# Designing a minibinder against UPF0111 protein HI_1603

The target is UPF0111 protein HI_1603 from Haemophilus influenzae.

Target sequence: MAMNNILGLFAHSPLKPLQKHSEKVTECSDLLIPFFQTTFSKNWEQAEEKRLEISQCEREADSLKREIRLKLPRGLFLPIDRTDLLELVTQQDKLANYAKDIAGRMIGRQFGIPEEMQEEFLHYVKRSLDAIHQAHRVIEEMDKLLETGFKGRELKLVNDMIQELDSIEDDTDQMQIKLRKMLYTIESRYNPIDVMFLYKIIEWVGVLADQAQRVGSRIELMLARS

Starting binder: SRRRRRRARYENAGNLGTPEDIKLELYDLLDDMQDDGVSVDELKDELADFFVFLKNNPSAKAVLQDSPETLKQLLDIAEDYIKIFSQ

Co-folded model of the target and the binder:
């Protein structure tokens, strides 16, 4: 590897901006916990304040993505392909976009999660965020893989972390099924439009874990090529 | 209708007075096409239309005349996404 190209263009590894973006995306999605908690108390004014915080965090993630795209080295041979970096930052950024969209749709409807479902729903959100945190940990570990030239221990560690991400997504699938069953038992108490909204919220939260898993799968493919 | 919206984007594009402005506009187009799931052939058609748009936009034309490197960078980005869509 031409180490002088890395040091002459950047003071840090070429992965540091990607890791910074991943951290911001994780911060953005974590705000969904206090956001949903304000919706449980039906405090829509505070929920709007949290939505604005999520929206600001998403704008910061978008700015970091744009910075990566504008500063991507032209003509440099990287240990990681240019298209790998472009795809990873694009897929990571979708997590922030989805978190913003979930909050916006909740505010737009102002129909909260039924009280009997709130504990299970919050567990589901937290487990979905565990997937995002796991994807972030994988991104953080990639520097060590590049530094050590894909040594068996570091490669095994990263592959095990990706397998854990798959297990987290399996958990969220089971939690989604449980929540849908709970909603089915109470849905006759609500008008059909509100019921459809509740089914959609459950689906939209599940997309977070699915997207985190796609980030992990993209990394797995990249490592298999290396 | 999607094609019509992309045409409207070009007609309503803001000032493209820097190499960075032009690159970001290209990335916005590519994001939209990737989200829409267009084929690689559709991608190539939209890229051709984008470069025609740049030739006809006075600010972008001036940037490209002043910086041949910018055109090379735009072509690199286009090639990157053709590879992405072909996978």
């Amino acid at each position: 590897m031409a180490m002088n190209n890395i040091l002459g263009l950047f003071a840090h590894s070429p992965l540091k901006p990607l890791q910074k973006h991943s951290e911001k995306v994780t911060e953005c999605s974590d705000l969904l916990i206090p956001f949903f908690q304000t919706t449980f108390s039906k405090n829509w004014e505070q929920a709007e304040e949290k939505r604005l915080e999520i929206s600001q965090c998403e704008r910061e993630a978008d700015s970091l993505k744009r910075e990566i795209r504008l500063k991507l080295p032209r003509g440099l041979f990287l240990p990681i392909d240019r298209t790998d970096l472009l795809e990873l930052v694009t897929q990571q950024d979708k997590l922030a976009n989805y978190a913003k969209d979930i909050a916006g749709r909740m505010i737009g409807r102002q129909f909260g999660i039924p009280e009997e479902m709130q504990e299970e729903f919050l567990h589901y959100v937290k487990r979905s965020l565990d997937a995002i945190h796991q994807a972030h940990r994988v991104i953080e570990e990639m520097d060590k893989l590049l530094e050590t030239g894909f040594k068996g221990r570091e490669l095994k560690l990263v592959n095990d972390m990706i397998q854990e991400l798959d297990s987290i997504e399996d958990d969220t699938d089971q939690m989604q099924i449980k929540l849908r069953k709970m909603l089915y038992t109470i849905e006759s108490r609500y008008n059909p439009i509100d019921v459809m909204f509740l089914y959609k919220i459950i689906e939209w939260v599940g997309v977070l874990a699915d997207q985190a898993q796609r980030v992990g799968s993209r990394i797995e493919l990249m490592l298999a090529r290396s | 209708s999607r094609r019509r919206r992309r045409r409207a984007r070009y007609e309503n594009a803001g000032n493209l007075g820097t190499p960075e402005d032009i690159k970001l506009e290209l990335y916005d187009l590519l994001d939209d096409m990737q989200d829409d799931g267009v084929s690689v052939d559709e991608l190539k058609d939209e890229l051709a239309d984008f470069f025609v748009f740049l030739k006809n936009n006075p600010s972008a034309k001036a940037v490209l005349q002043d910086s041949p490197e910018t055109l090379k960078q735009l072509l690199d980005i286009a090639e990157d996404y053709i590879k992405i869509f072909s996978q």

All structures and outcomes here are computed predictions, not laboratory measurements.

## Helices 2 and 5 around the target's Leu70 and Pro73

What does K23M/L47I do to the starting binder? Predicted binding is far stronger, and this candidate becomes the working design. On binder helix 2, Met23 rests against the target's Leu70, as the lysine did. Position 47, on helix 3, has no lasting contact with the target in either form. Uncharged methionine plausibly suits a leucine surrounded by arginines better than positive lysine does, though this pair cannot show how the credit divides.

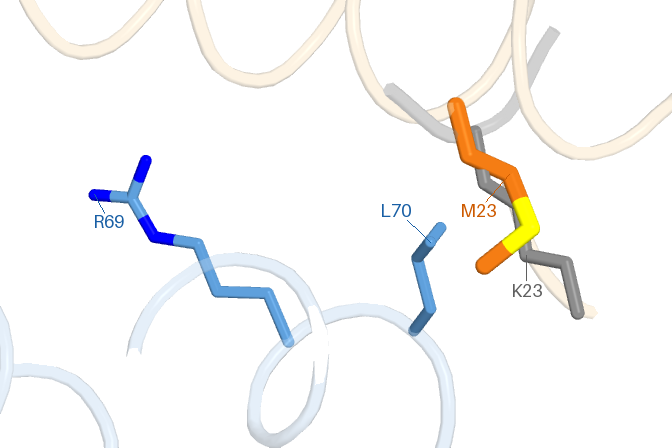
K23M beside target Arg69 and Leu70, with the old side chain in gray, the new one in orange and target residues in blue. In every panel, a dashed line is a polar contact in that particular model; the description keeps to bonds found in a majority of the models.

How does D76A, on helix 5, fare? It makes predicted binding slightly stronger and is kept. The binder's Asp76 forms a salt bridge with target Arg74, whereas alanine only grazes target Pro73 and Arg82. Meanwhile, binder Gln73 gains a hydrogen bond to Arg74, so the arginine's change of partner may offset the lost bridge.

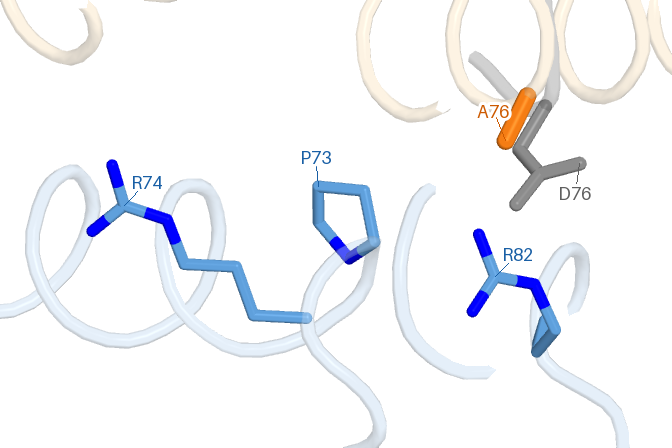
D76A with target Pro73, Arg74 and Arg82.

What happens with M23L/L24I on helix 2? Predicted binding is weaker, so the working design stands. By now binder Met23 reaches both Leu70 and Pro73 of the target, but leucine reaches only Leu70. Ile24 merely brushes target Arg66 and Leu70, where Leu24 sits snugly. The binder also loses Glu20's packing against Leu70 and Arg74, and Gln73's hydrogen bond. Both replacements remain hydrophobic, which suggests that shape matters here.

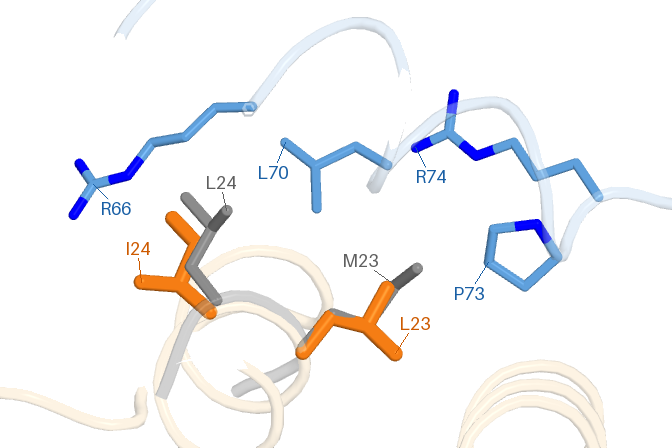
M23L/L24I with target Arg66, Leu70, Pro73 and Arg74.

## Helix 5 and the surrounding scaffold

Does K61R, on helix 4, make a difference? Predicted binding is about the same, and lysine stays. The replacement preserves the positive charge, and neither side chain is in steady contact with the target.

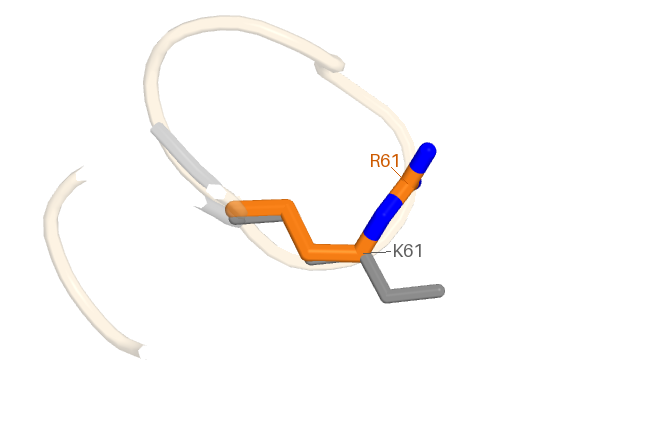
K61R, with no target residue near enough to draw.

What comes of D49E/A76Q? The candidate is level with the working design in predicted binding and is not adopted. Binder position 49, on helix 3, stays out of the interface. Gln76 extends farther than alanine, lying against target Pro73 and Arg82 and hydrogen bonding to the latter. Binder Asp80 also gains packing against Arg82, while Glu20 loses its packing against target Arg74. Added contacts need not bring a net gain.

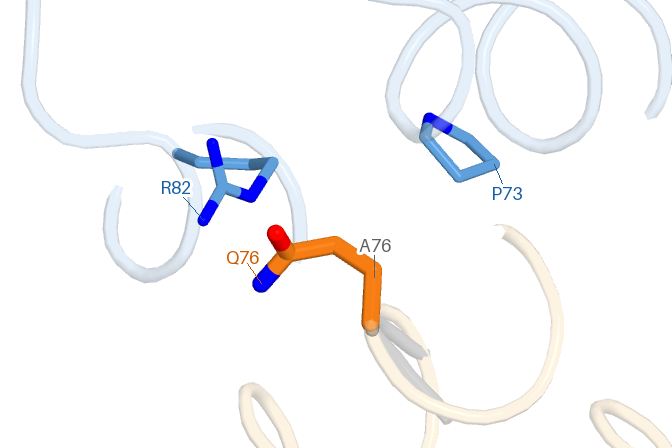
A76Q with target Pro73 and Arg82.

How does R9K/M33A/K72E/Y81I compare? Its predicted binding is slightly weaker, and it is set aside. Of these binder positions, only 81, on helix 5, engages the target. Tyrosine hydrogen bonds to target Arg69 and leans on Leu86, while isoleucine has no hydroxyl and hardly reaches that leucine. The surrounding packing shifts too: binder Leu30 meets Leu86, Asp80 leaves it, and Ile84 parts from target Thr83. The small loss cannot be assigned to any one replacement.

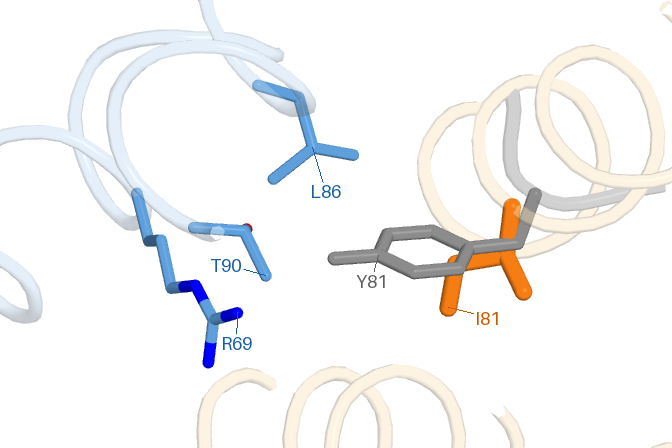
Y81I with target Arg69, Leu86 and Thr90.

And what of Y81I/K83N, both on helix 5? Predicted binding hardly moves, and the working design is retained. Ile81 again gives up the tyrosine's hydrogen bond, with binder Leu30 settling against target Leu86, perhaps in compensation. Neutral Asn83 still touches target Thr83 but lacks the lysine's salt bridge to target Asp81. Binder Glu20 also loses its bridge to Arg74, and Gln34 its hydrogen bond to target Glu87. These polar links appear dispensable in this setting.

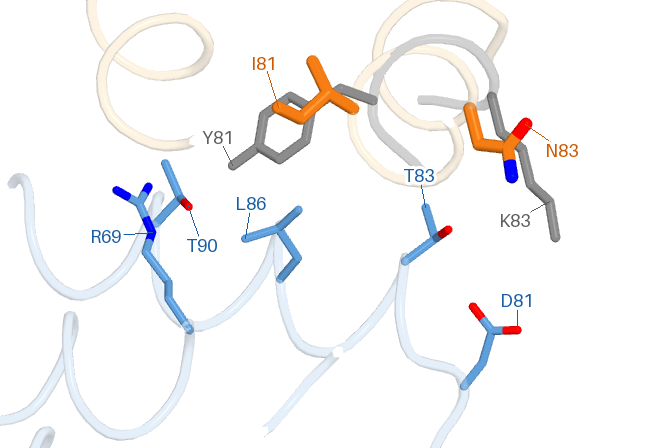
Y81I/K83N with target Arg69, Asp81, Thr83, Leu86 and Thr90.

What is the effect of R4A/G17N/D21E/A76Q? There is no appreciable change in predicted binding, and nothing is carried forward. The first three replacements, in helix 1, a loop and helix 2, lie outside the interface. Binder Gln76 again meets target Pro73 and hydrogen bonds to Arg82, while binder Asp35 loses its salt bridge to target Lys94. These changes may cancel, or each may matter little.

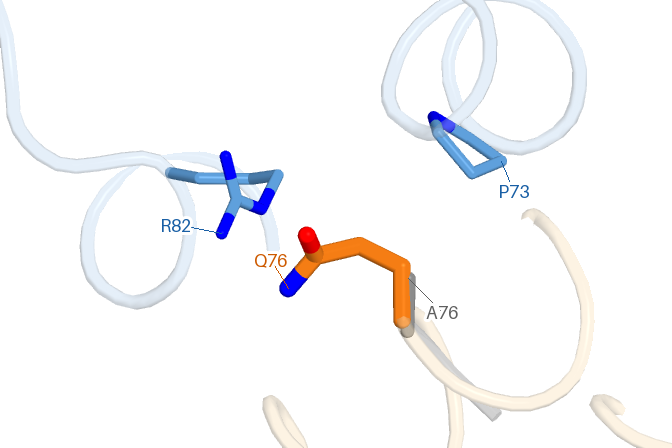
A76Q beside the target's Pro73 and Arg82.

Where does the related candidate R4A/D21E/D66E/A76Q land? It roughly matches the working design in predicted binding and is passed over. Binder positions 4, 21 and 66 (on helix 4) have no steady target partner, and Gln76 repeats its contacts. Binder Gln87 gains a hydrogen bond to target Arg225, while Gln73 loses its own to Arg74. In each combination so far, glutamine at 76 adds contacts without an evident benefit.

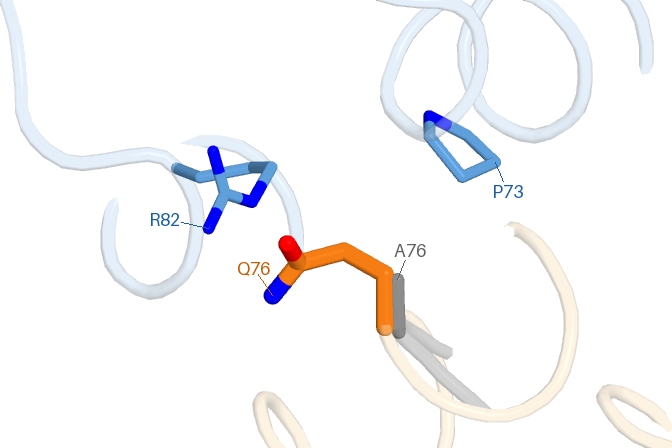
A76Q shown against target Pro73 and Arg82.

What follows from R2A/R9K/D21E/I22L? Predicted binding is stronger, and all four replacements enter the working design. Positions 2 and 9 lie on binder helix 1, and 21 and 22 on helix 2. None holds a contact with the target before or after, so contacts do not explain the gain. An effect on how the binder supports helix 2 is possible, but no replacement is tested alone.

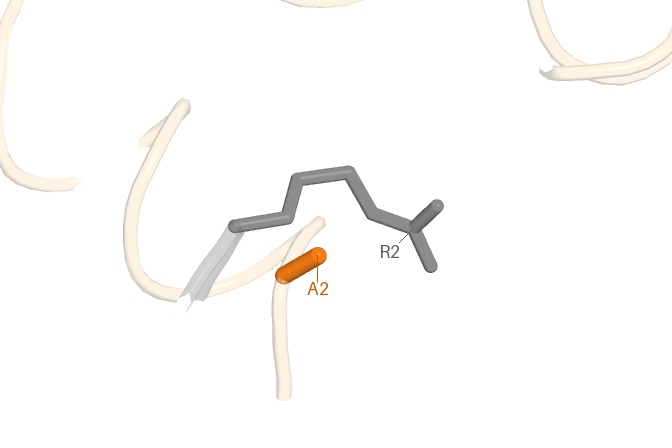
R2A, with no target residue close enough to show.

## Facing the target's Arg74 and Arg82

How does P19Y, near the start of helix 2, turn out? Predicted binding is far weaker, so proline remains. Binder Pro19 only skims target Arg74, whereas tyrosine lies against it and hydrogen bonds to the backbone of target Leu70. However, Arg74 loses its packing with binder Glu20 and its hydrogen bond with Gln73, and the bridge from binder Asp35 to target Lys94 disappears. The bulky ring may displace useful neighbours, or proline may help set the start of the helix.

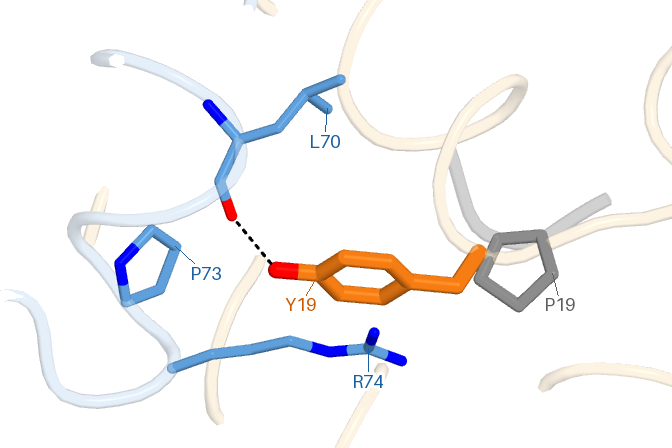
P19Y with target Leu70, Pro73 and Arg74.

What does L24E/Q73E/D80Y/K83S do across helices 2 and 5? It leaves predicted binding far weaker and is discarded. The candidate cannot be placed reliably on the target, so its new contacts are unknown. In the working design, Leu24 covers target Arg66 and Leu70, Gln73 hydrogen bonds to target Arg74, and Asp80 and Lys83 pair with target Arg82 and Asp81, respectively. Putting a charge at hydrophobic position 24 or a large ring at 80 could be disruptive, but the effects cannot be separated.

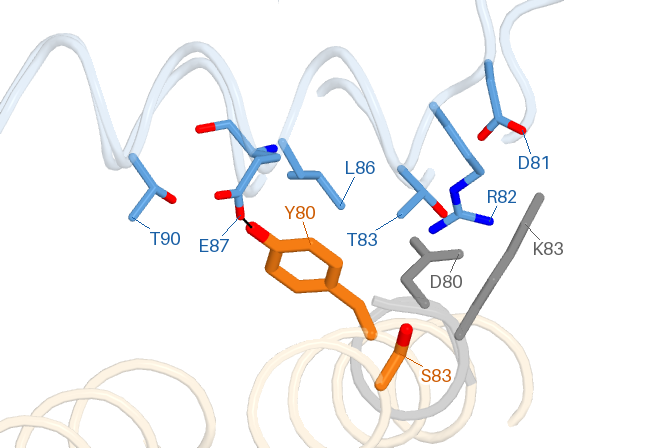
D80Y/K83S with target Asp81, Arg82, Thr83, Leu86, Glu87 and Thr90.

What about D80E by itself? Far weaker binding is predicted, and aspartate is retained. On helix 5, binder Asp80 nestles against target Arg82, Thr83 and Leu86 and forms a salt bridge with the arginine. Glutamate keeps only the Thr83 contact and brings its negative charge close to target Asp81. Binder Glu20 also loses packing against Arg74. One extra methylene seems enough to move the acid from an attractive position to a repulsive one.

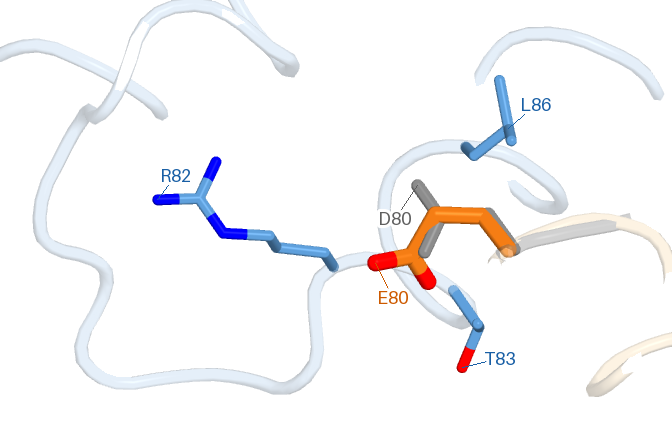
D80E with target Arg82, Thr83 and Leu86.

How does M23L/Q34R/Q73E/A76D perform? Predicted binding weakens, and the candidate is dropped. On helix 2, Arg34 turns a hydrogen bond with target Glu87 into a salt bridge and touches Thr90. On helix 5, Glu73 bridges to target Arg74 and Arg82, and Asp76 to Arg74. Yet binder positions 23 and 73 no longer rest on target Pro73, Glu20 lets go of Arg74, and binder Tyr27 loses its hydrogen bond to the backbone of target Arg69. The new charge pairs apparently fail to make up for the disturbed fit.

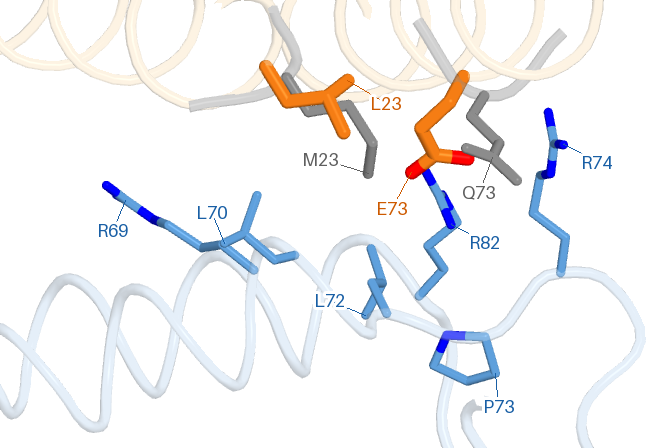
M23L/Q73E with target Arg69, Leu70, Leu72, Pro73, Arg74 and Arg82.

## Helix 2 and the rim of the interface

What results from E20Q/M23L? The pair gives weaker predicted binding and is not kept. Neutral Gln20 stays on target Leu70 but loses the glutamate's packing and salt bridge with Arg74, and Leu23 again falls short of target Pro73. Binder Gln73 and Tyr81 lose their hydrogen bonds as well. Every candidate carrying M23L has weaker predicted binding, which casts suspicion on leucine, although it always comes with other replacements.

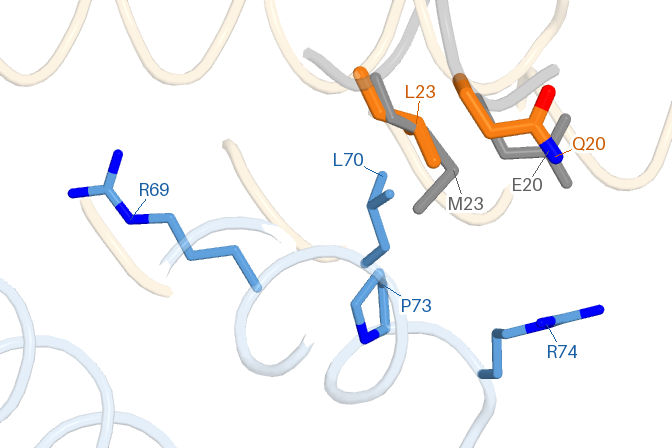
E20Q/M23L with target Arg69, Leu70, Pro73 and Arg74.

Does D31E, farther along helix 2, change anything? Predicted binding holds steady, and the working design keeps aspartate. Binder Asp31 pairs with target Arg69, and the longer glutamate reaches target Lys65 too, while binder Tyr81 loses its hydrogen bond to Arg69. Unlike position 80, this site accepts either acid, perhaps because its long, flexible partners can adjust.

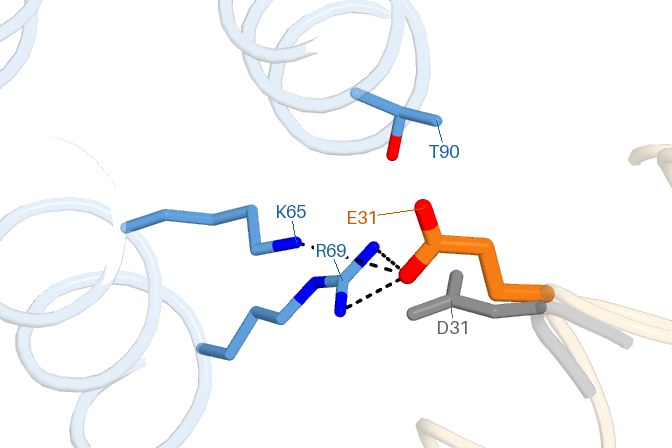
D31E with target Lys65, Arg69 and Thr90.

What happens when M23K restores the starting residue? Predicted binding becomes far weaker, so methionine stays. Binder Lys23 touches target Leu70 but not Pro73. Target Arg74 abandons binder Glu20 and pairs with binder Glu69, and Tyr27 loses its hydrogen bond to the target backbone. This candidate isolates position 23 and supports K23M as the main source of the first gain. A positive charge probably fits poorly on a hydrophobic patch flanked by arginines.

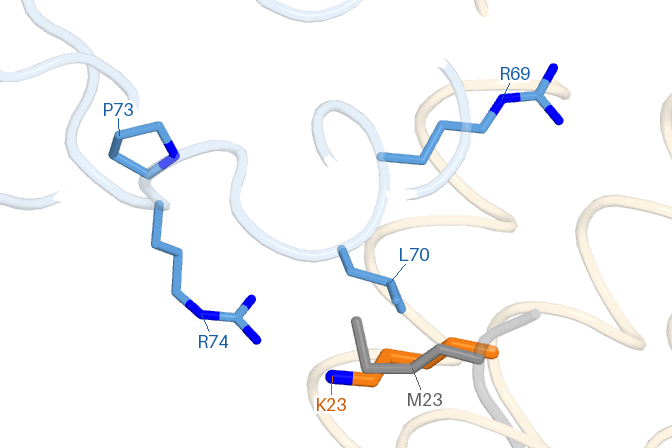
M23K with target Arg69, Leu70, Pro73 and Arg74.

How does Q87T, at the binder's C terminus, compare? Predicted binding is essentially unchanged, and the replacement is not taken up. Gln87 lightly touches target Thr83 and Arg218, while the shorter threonine makes no lasting contact. Binder Met23 also slips off target Pro73, suggesting that this contact alone does not account for methionine's advantage.

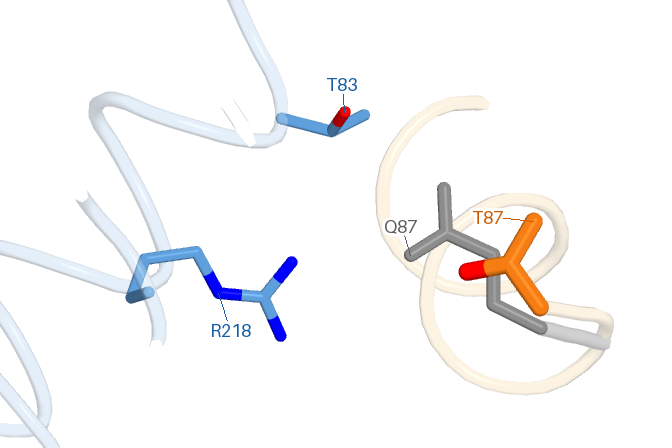
Q87T with target Thr83 and Arg218.

## The interface as a whole

The best design carries R2A/R9K/D21E/I22L/K23M/L47I/D76A. Its predicted binding is far stronger than the starting binder's, and its interface is modelled with confidence.

Final binder: SARRRRRAKYENAGNLGTPEELMLELYDLLDDMQDDGVSVDELKDEIADFFVFLKNNPSAKAVLQDSPETLKQLLAIAEDYIKIFSQ

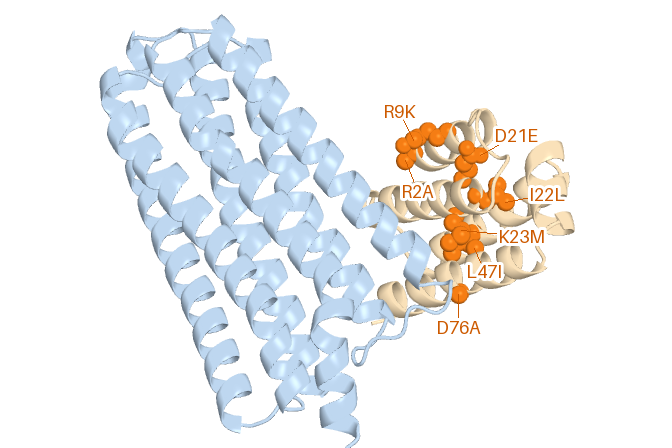
The final complex, with the target in pale blue, the binder in pale orange and side chains that differ from the start as orange spheres.

The predictions favor a binder that lays helices 2 and 5 over the target's Leu70, Pro73 and Leu86, with acids placed to meet the nearby arginines. The clearest preferences in the binder come from single replacements: flexible, hydrophobic methionine over lysine at 23, short aspartate over glutamate at 80, and proline over tyrosine at 19.

The favored binder also has hydrophobic Leu24 against target Leu70, aromatic Tyr27 against Arg69 and Leu86, Ile77 against Pro73, and Ile84 against Thr83, Leu86 and Glu87. Its acidic Glu20 and polar Gln73 share target Arg74. None of these is tested alone, so their individual importance is less certain. There is more latitude at binder position 31, which takes either acid, at 76, which appears to take alanine or glutamine, and at 81, 83 and 87.

The predictions argue against a positive charge at binder position 23, a longer acid at 80 and a bulky ring at 19, and more tentatively against leucine at 23 or replacing Leu24. They favor preserving the fit around the target's Leu70 and Arg82 over simply adding salt bridges and hydrogen bonds.